# A three-helix minibinder against a Tdi1 immunity protein

The starting design was a 65-residue minibinder with three helices, set against a T6SS immunity protein Tdi1 C-terminal domain-containing protein from Gammaproteobacteria. All structures and outcomes here were computed, and none was checked by experiment.

Target: MFLIHPSKEEINDGLEAWGWLDFSGKEPFAVTAFGDVFFDANDGVYFLDKVSGELEPVCDTKKQLEEILNSADGQDHFLMSELVLLAREHGLILGYGECYEFKILPMLNGEMVFDNLQKMDFKVSLHIAGQIIGQVKDFPEGTQIEEVKLGNS

Starting design: MSERTRKIKNDEEFLSSFSDEQAIIYVNFYLLQILQLLASNDNERAKKLTESLFRFLLILITRKQ

The predicted pose of the binder on its target:
Amino acid sequence: MFLIHPSKEEINDGLEAWGWLDFSGKEPFAVTAFGDVFFDANDGVYFLDKVSGELEPVCDTKKQLEEILNSADGQDHFLMSELVLLAREHGLILGYGECYEFKILPMLNGEMVFDNLQKMDFKVSLHIAGQIIGQVKDFPEGTQIEEVKLGNS
Amino acid sequence: MSERTRKIKNDEEFLSSFSDEQAIIYVNFYLLQILQLLASNDNERAKKLTESLFRFLLILITRKQ
């Protein structure tokens, strides 16, 4: 299956490492096999994508999300279904409390292929991804440090 | 309270709850990313992550005391 079922406490604890994103008014309700998180809010459904480090709007309702995830394109885009199936075919099966994680993060040029997959405890995976992404997103390759100060008013 | 100060405090509480196995996984994964950055000659991001890992190691080592 393409979803896992961590507790809300585990999700919220891991989200503490994602402090640059605003989760106010957003309630987690579904987690993918890769540990990405869907949120329900008054204004729609949002998706935390650990590959990009972004919290993006997806659609207006949970019912619309179900329709999206019933399509092959939606499953591949949000659930990484081809990689999940490949991992399972090679005997990499998730245990309780586990998700898939890349050995080298895609943001750090890790390839999104089976050879770069492992299993990890979900709450560790969600927290550490936020810690690393939160630090490296401010210093893209080739960015000068002095220009980063321009965000100070 | 600044967001940076609040983030540091939350990490200490979270990391302090780790089992030994979770701590080893966390440190090994952090090290893998640092080594990837060093292999790519991205010394600034590697240095930043190394400094953070040192701080987290201190938290993890002292969490049972």
């Amino acid at each position: 299956m393409f979803l896992i079922h961590p507790s809300k406490e585990e999700i919220n604890d891991g989200l503490e490492a994602w402090g640059w994103l605003d989760f106010s008014g957003k309630e987690p309700f579904a987690v993918t096999a890769f540990g990405d998180v869907f949120f329900d809010a008054n204004d729609g459904v949002y998706f935390l994508d650990k590959v990009s480090g972004e919290l993006e709007p997806v659609c207006d309702t949970k019912k619309q999300l179900e329709e999206i995830l019933n399509s092959a394109d939606g499953q591949d885009h949000f659930l990484m279904s081809e990689l999940v199936l490949l991992a399972r075919e090679h005997g990499l099966i998730l245990g309780y409390g586990e998700c898939y994680e890349f050995k080298i993060l895609p943001m750090l040029n890790g390839e999104m292929v089976f050879d770069n997959l492992q299993k990890m405890d979900f709450k560790v995976s969600l927290h550490i991804a936020g810690q690393i992404i939160g630090q490296v997103k401010d210093f893209p390759e080739g960015t000068q440090i002095e220009e980063v100060k321009l965000g100070n008013s | 309270m600044s967001e940076r100060t609040r983030k540091i405090k939350n990490d200490e509480e979270f990391l302090s709850s780790f089992s030994d196995e979770q701590a080893i996984i966390y440190v090994n994964f952090y090290l893998l990313q640092i080594l990837q950055l060093l292999a790519s000659n991205d010394n600034e991001r590697a240095k930043k992550l190394t400094e953070s890992l040192f701080r987290f190691l201190l938290i993890l080592i002292t969490r049972k005391q």

The binder's helix 2 lay along the target's Met120, Ile128 and Ile132 and the loop from Lys103 to Leu108. Helix 1 met target Asp13, Glu16 and His127, while helix 3 covered Gln135, Val136 and Phe139. Below, Asp13, Glu16 and residues numbered above 100 are the target's; all others are the binder's. Each trial was compared with the parent sequence, meaning the best design up to then.

## Helices 1 and 2

Trial 1 put phenylalanine in place of Arg4, asparagine in place of Lys7 and arginine in place of Leu32. Only Leu32 had a steady contact, with Ile104. By the model's reckoning, the variant was a stronger binder, and it became the parent sequence. Arg32 packed against both Lys103 and Ile104, while the other new residues made no steady contact. Arginine's longer reach may have helped, though it was not tested alone.

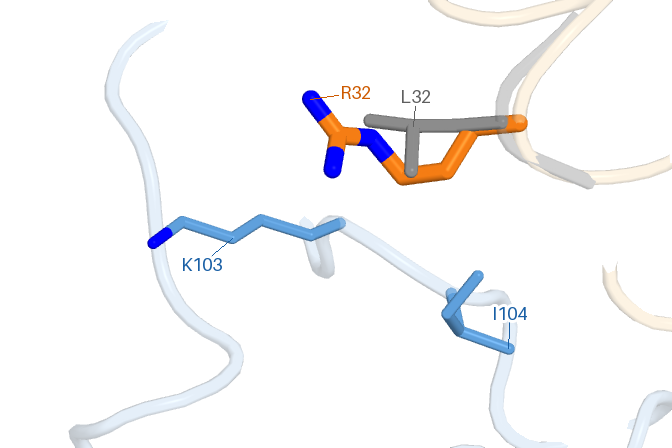
Arginine in place of Leu32 near Lys103 and Ile104, with the old side chain gray, the new one orange and target residues blue. These views use one predicted model apiece and draw its polar contacts as dashes; the text goes by what most predictions agree on, which may be fewer bonds.

Trial 2 put lysine in place of Ser17, phenylalanine in place of Gln36 and isoleucine in place of Leu37. Ser17 had hydrogen-bonded to Lys123, Gln36 had touched Ile104 and bonded to Leu108's backbone, and Leu37 had rested on Leu108. Predicted binding was stronger, and all three edits were kept. Lys17 formed salt bridges with Asp13 and Glu16, Phe36 lay against Ile104, and Ile37 stayed on Leu108. Charge pairing and hydrophobic cover could both have contributed.

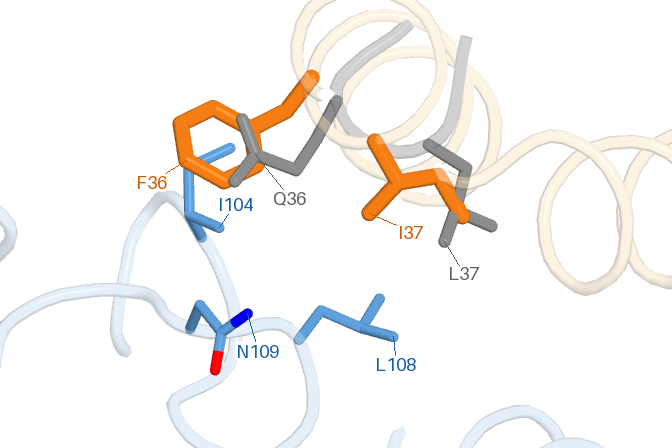
Phenylalanine in place of Gln36 and isoleucine in place of Leu37, near Ile104 and Leu108.

## Helix 3 and the surrounding interface

Trial 3 put arginine in place of Asn41, which had no steady contact, and asparagine in place of Arg45. Arg45 had lain across Val136, Phe139 and Glu141, hydrogen-bonding to Phe139's backbone. In the model, these edits weakened binding and were dropped. Arg41 found no partner and Asn45 touched only Val136, probably being too short to span the patch.

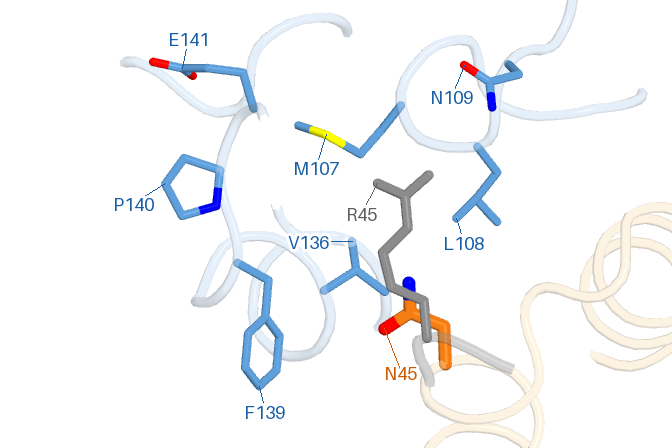
Asparagine in place of Arg45, near Val136, Phe139 and Glu141.

Trial 4 repeated both edits and added histidine in place of Met1, which made no steady contact. With these included, the binder was predicted to underperform the parent sequence. His1 stayed off the target, Asn45 again reached only Val136, and Leu49 again lost Val136, suggesting the same weakness.

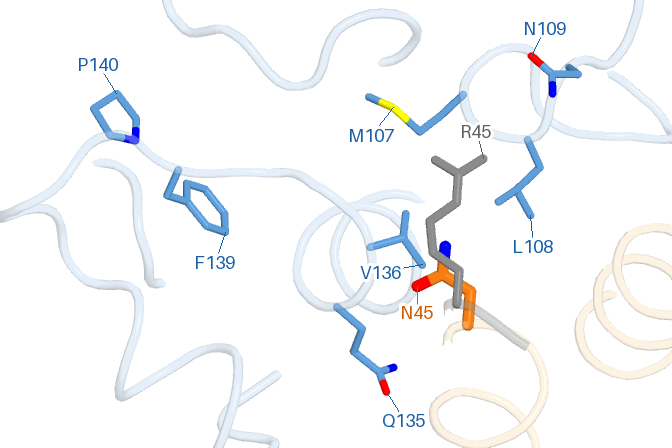
Asparagine in place of Arg45, near Gln135, Val136 and Phe139.

Trial 5 put valine in place of Asp42, glutamine in place of Arg45 and methionine in place of Phe56. Besides Arg45's contacts, Asp42 had grazed Glu141 and Gly142, and Phe56 had rested on Gln131. The model judged this a far weaker binder. Gln45 kept Val136, Phe139 and the backbone bond but lost Glu141; Val42 only brushed Gln144, and Met56 lost steady contact. Losing positive charge or aromatic packing may have mattered.

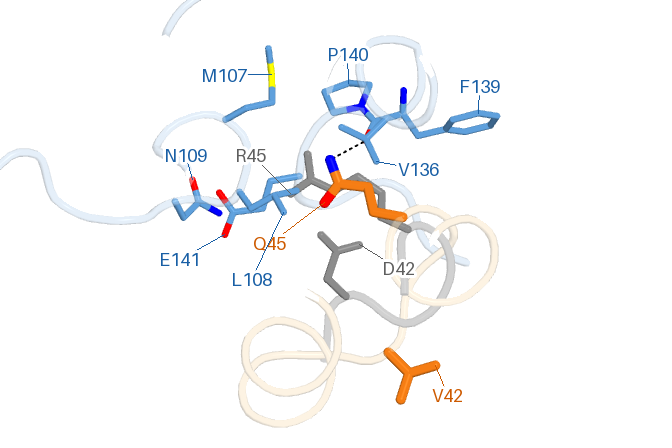
Glutamine in place of Arg45 and valine in place of Asp42, near Val136, Phe139 and Glu141.

Trial 6 put glutamate in place of Gln22, leucine in place of Tyr30 and asparagine in place of Arg45. Gln22 had hydrogen-bonded to Asp121, while Tyr30 had covered Ile128, Gln131 and Ile132 and bonded to Gln135. Computed binding was much weaker. The pose shifted, leaving Leu30 on just Ile132 and Asn45 on Phe139. Glu22 paired with Lys123 but sat close to Asp121, a likely repulsion.

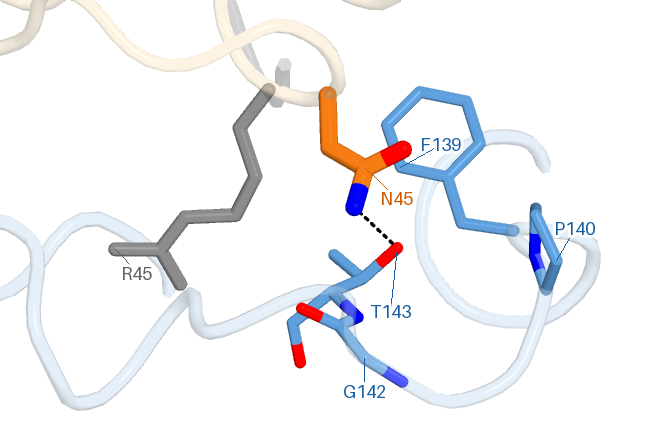
Asparagine in place of Arg45 near Phe139 and Pro140, with the old binder overlaid on the new pose.

Trial 7 put arginine in place of Tyr30, aspartate in place of Asn43 and glutamate in place of Arg45. Tyr30 and Arg45 held the contacts just described, while Asn43 only skimmed Ile145. The edits sharply weakened predicted binding, and the binder could not be placed reliably. Plausibly, charge suited the target's isoleucines poorly and the new acids repelled Glu141.

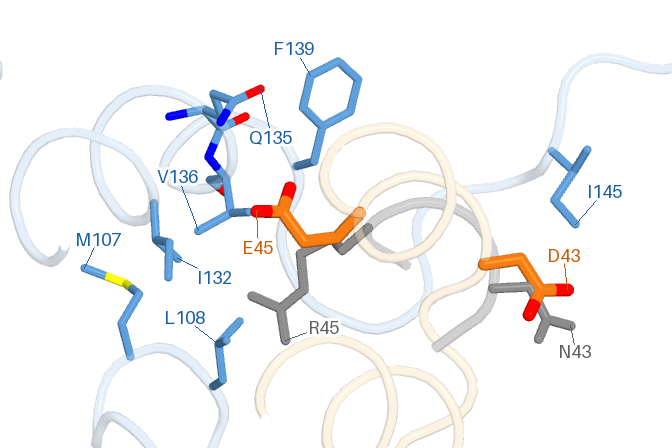
Glutamate in place of Arg45 and aspartate in place of Asn43, overlaid on the earlier pose near Val136, Phe139 and Ile145.

Trial 8 put asparagine in place of Lys17, isoleucine in place of Tyr30 and phenylalanine in place of Glu44. Lys17 had paired with Asp13 and Glu16, Tyr30 had bonded to Gln135, and Glu44 had touched Ile145. This binder was expected to trail the parent sequence. Phe44 gained packing on Phe139, Thr143 and Gln144, which apparently could not offset the lost salt bridges and tyrosine hydrogen bond.

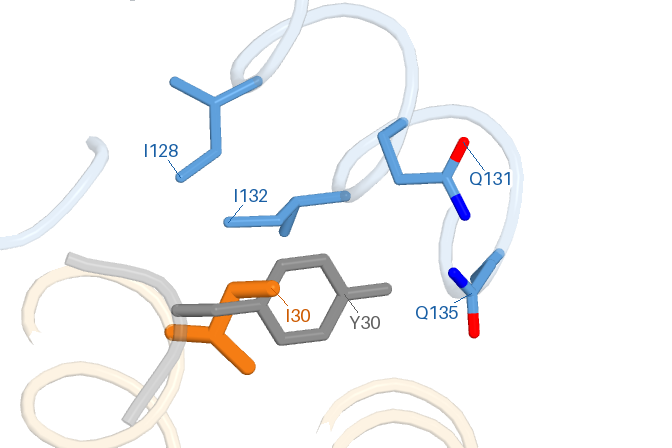
Isoleucine in place of Tyr30, near Ile128, Ile132 and Gln135.

Trial 9 put methionine in place of Phe18, which had covered Lys123, Val124 and His127, and phenylalanine in place of Arg45, on the Phe139 patch. The variant was modelled as a far weaker binder. Met18 lost Lys123. Phe45 packed against Leu108, Gln135, Val136 and Phe139 but lost Glu141 and the backbone bond, so hydrophobic bulk may not substitute for arginine's polar tip.

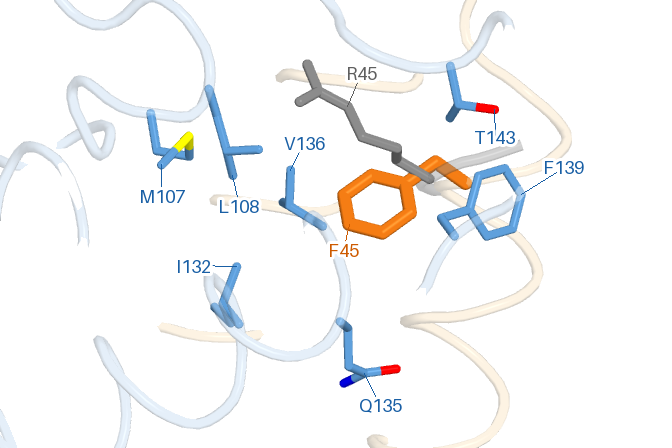
Phenylalanine in place of Arg45, near Leu108, Val136 and Phe139.

Trial 10 put leucine in place of Ile8, which had no steady contact, and asparagine in place of Glu44, which had touched Ile145. Predicted binding was stronger, making this the new parent sequence. Neither new residue touched the target steadily, so the contacts did not explain the gain.

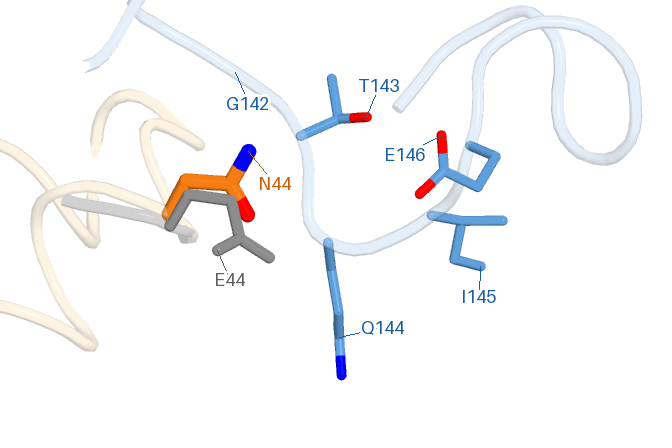
Asparagine in place of Glu44, near Gln144 and Ile145.

## The central helix and its flanks

Trial 11 put leucine in place of both Gln33 and Phe36. Gln33 had hydrogen-bonded to the backbone of Lys103 and Leu105, and Phe36 had covered Ile104. The pair greatly weakened modelled binding. Leu36 still touched Ile104, and Leu33 packed against Leu105, Leu108 and Ile132. Leucine's side chain cannot hydrogen-bond, however, and probably left the loop's backbone without a partner.

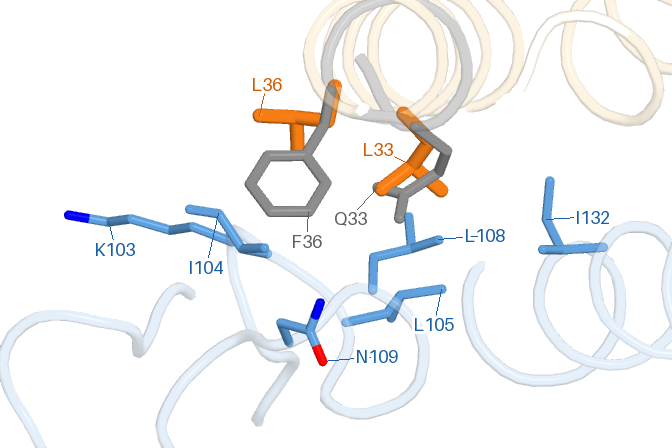
Leucine in place of Gln33 and Phe36, near Lys103, Ile104 and Leu105.

Trial 12 put histidine in place of Met1, phenylalanine in place of Thr5 and asparagine in place of Arg45. Only Arg45 had steady contacts, now packing on Val136, Phe139 and Glu141 without the backbone bond. The binder was predicted to fall short of the parent sequence. His1 and Phe5 found no partners and Asn45 kept only Val136, again suggesting inadequate reach.

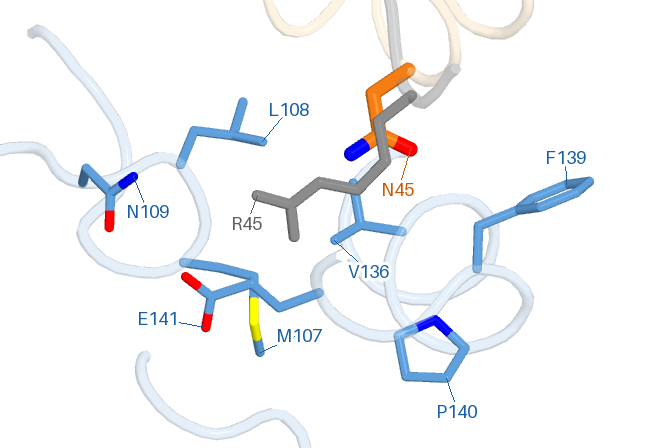
Asparagine in place of Arg45, beside Val136, Phe139 and Glu141.

Trial 13 put threonine in place of Arg32, lysine in place of Gln33 and phenylalanine in place of Ser52. The originals had hydrogen-bonded to Gln118, the loop backbone and Gln135, respectively. By the model's estimate, this was a much weaker binder, with no dependable pose. Disturbing all those polar anchors together was the likely cause.

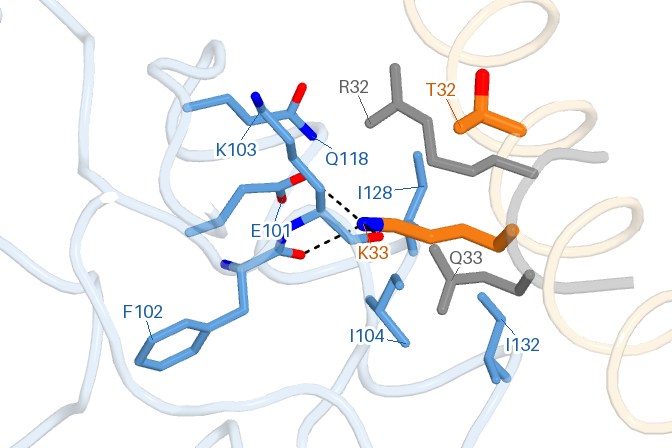
Lysine in place of Gln33 and threonine in place of Arg32, near Lys103, Ile104 and Gln118.

Trial 14 put asparagine in place of Asp42, which sat near the like-charged Glu141, and glutamate in place of Lys48, which rested on Gln135 and Phe139. Computed binding was far weaker. Asn42 merely grazed the target, Glu48 kept Phe139 and bonded to Gln135 through backbone, and Arg45 lost Glu141. Reversing a charge near this acidic loop may have outweighed any relief at position 42.

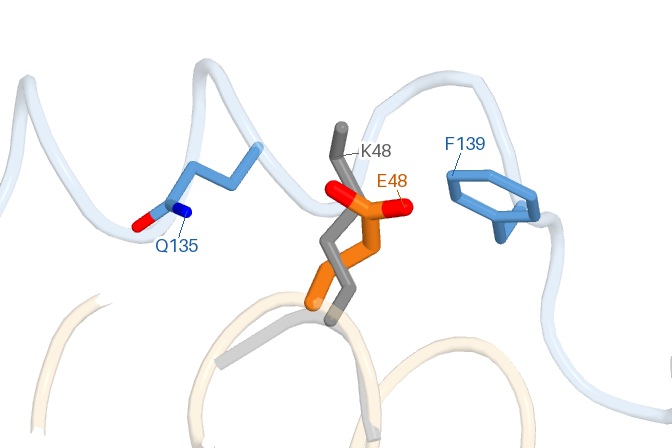
Glutamate in place of Lys48, near Gln135 and Phe139.

Trial 15 put isoleucine in place of Phe14, which touched His127, and phenylalanine in place of Tyr30, which covered Ile128 and Ile132 and bonded to Gln135. The edits weakened predicted binding. Both residues kept their packing partners, but the Gln135 bond vanished. That pointed to tyrosine's hydroxyl, although the smaller Ile14 could have contributed.

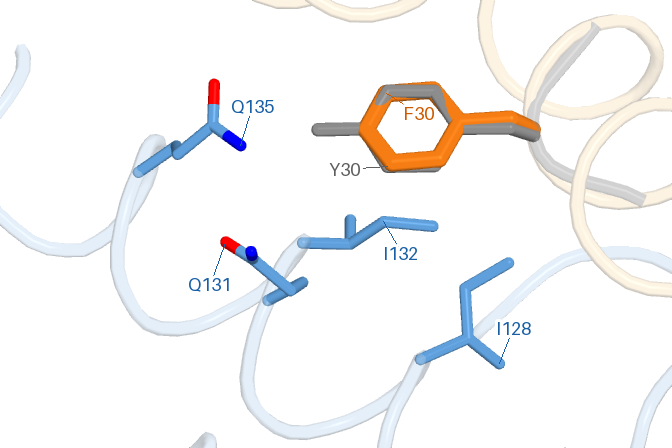
Phenylalanine in place of Tyr30, near Ile128, Ile132 and Gln135.

Trial 16 put glutamine in place of Arg32, which touched Lys103, Ile104 and Gln118, and glutamate in place of Ser52, which bonded to Gln135. With both included, the binder was expected to lag far behind the parent sequence. The shorter Gln32 hardly reached those partners, and Glu52 bonded to Gln131 instead. Either change could have been responsible.

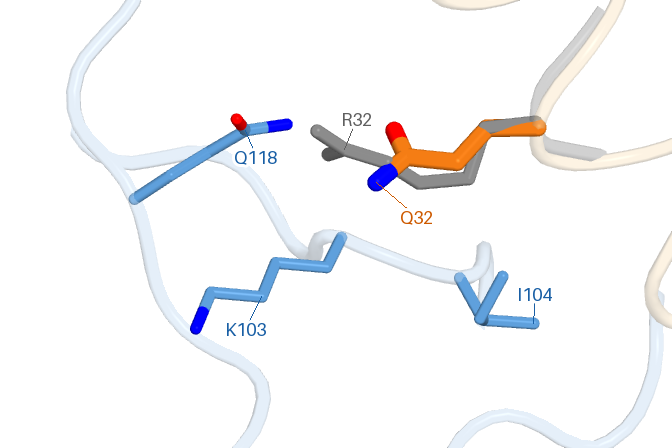
Glutamine in place of Arg32, near Lys103, Ile104 and Gln118.

## The whole interface

The best design came from trial 10 and carried the edits of trials 1, 2 and 10. It had a confidently modelled interface and was predicted to bind far better than the start.

Final design: MSEFTRNLKNDEEFLSKFSDEQAIIYVNFYLRQILFILASNDNNRAKKLTESLFRFLLILITRKQ

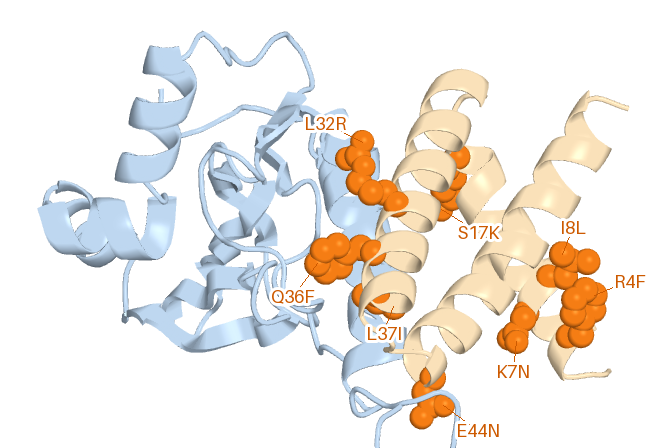
The final complex, with the target pale blue, the binder pale orange and side chains that differ from the start as orange spheres.

Since edits always came in groups, single-position preferences remained inferences. The predictions favored a hydrophobic center, with binder Phe18, Ile25, Tyr26, Phe29, Phe36, Ile37 and Leu49 covering the target's nonpolar helix face and loop. Around it they favored precise hydrogen bonds: Gln33 to the loop backbone, Gln22 to Asp121, and Tyr30 and Ser52 to Gln135. Long basic side chains suited the edges, with Lys17 by Glu16, Arg32 over Ile104, and Arg45 and Lys48 on Phe139. The predictions argued against replacing Arg45, shortening Arg32, removing the polar groups at positions 30 and 33, or adding acids at 22, 48 or 52.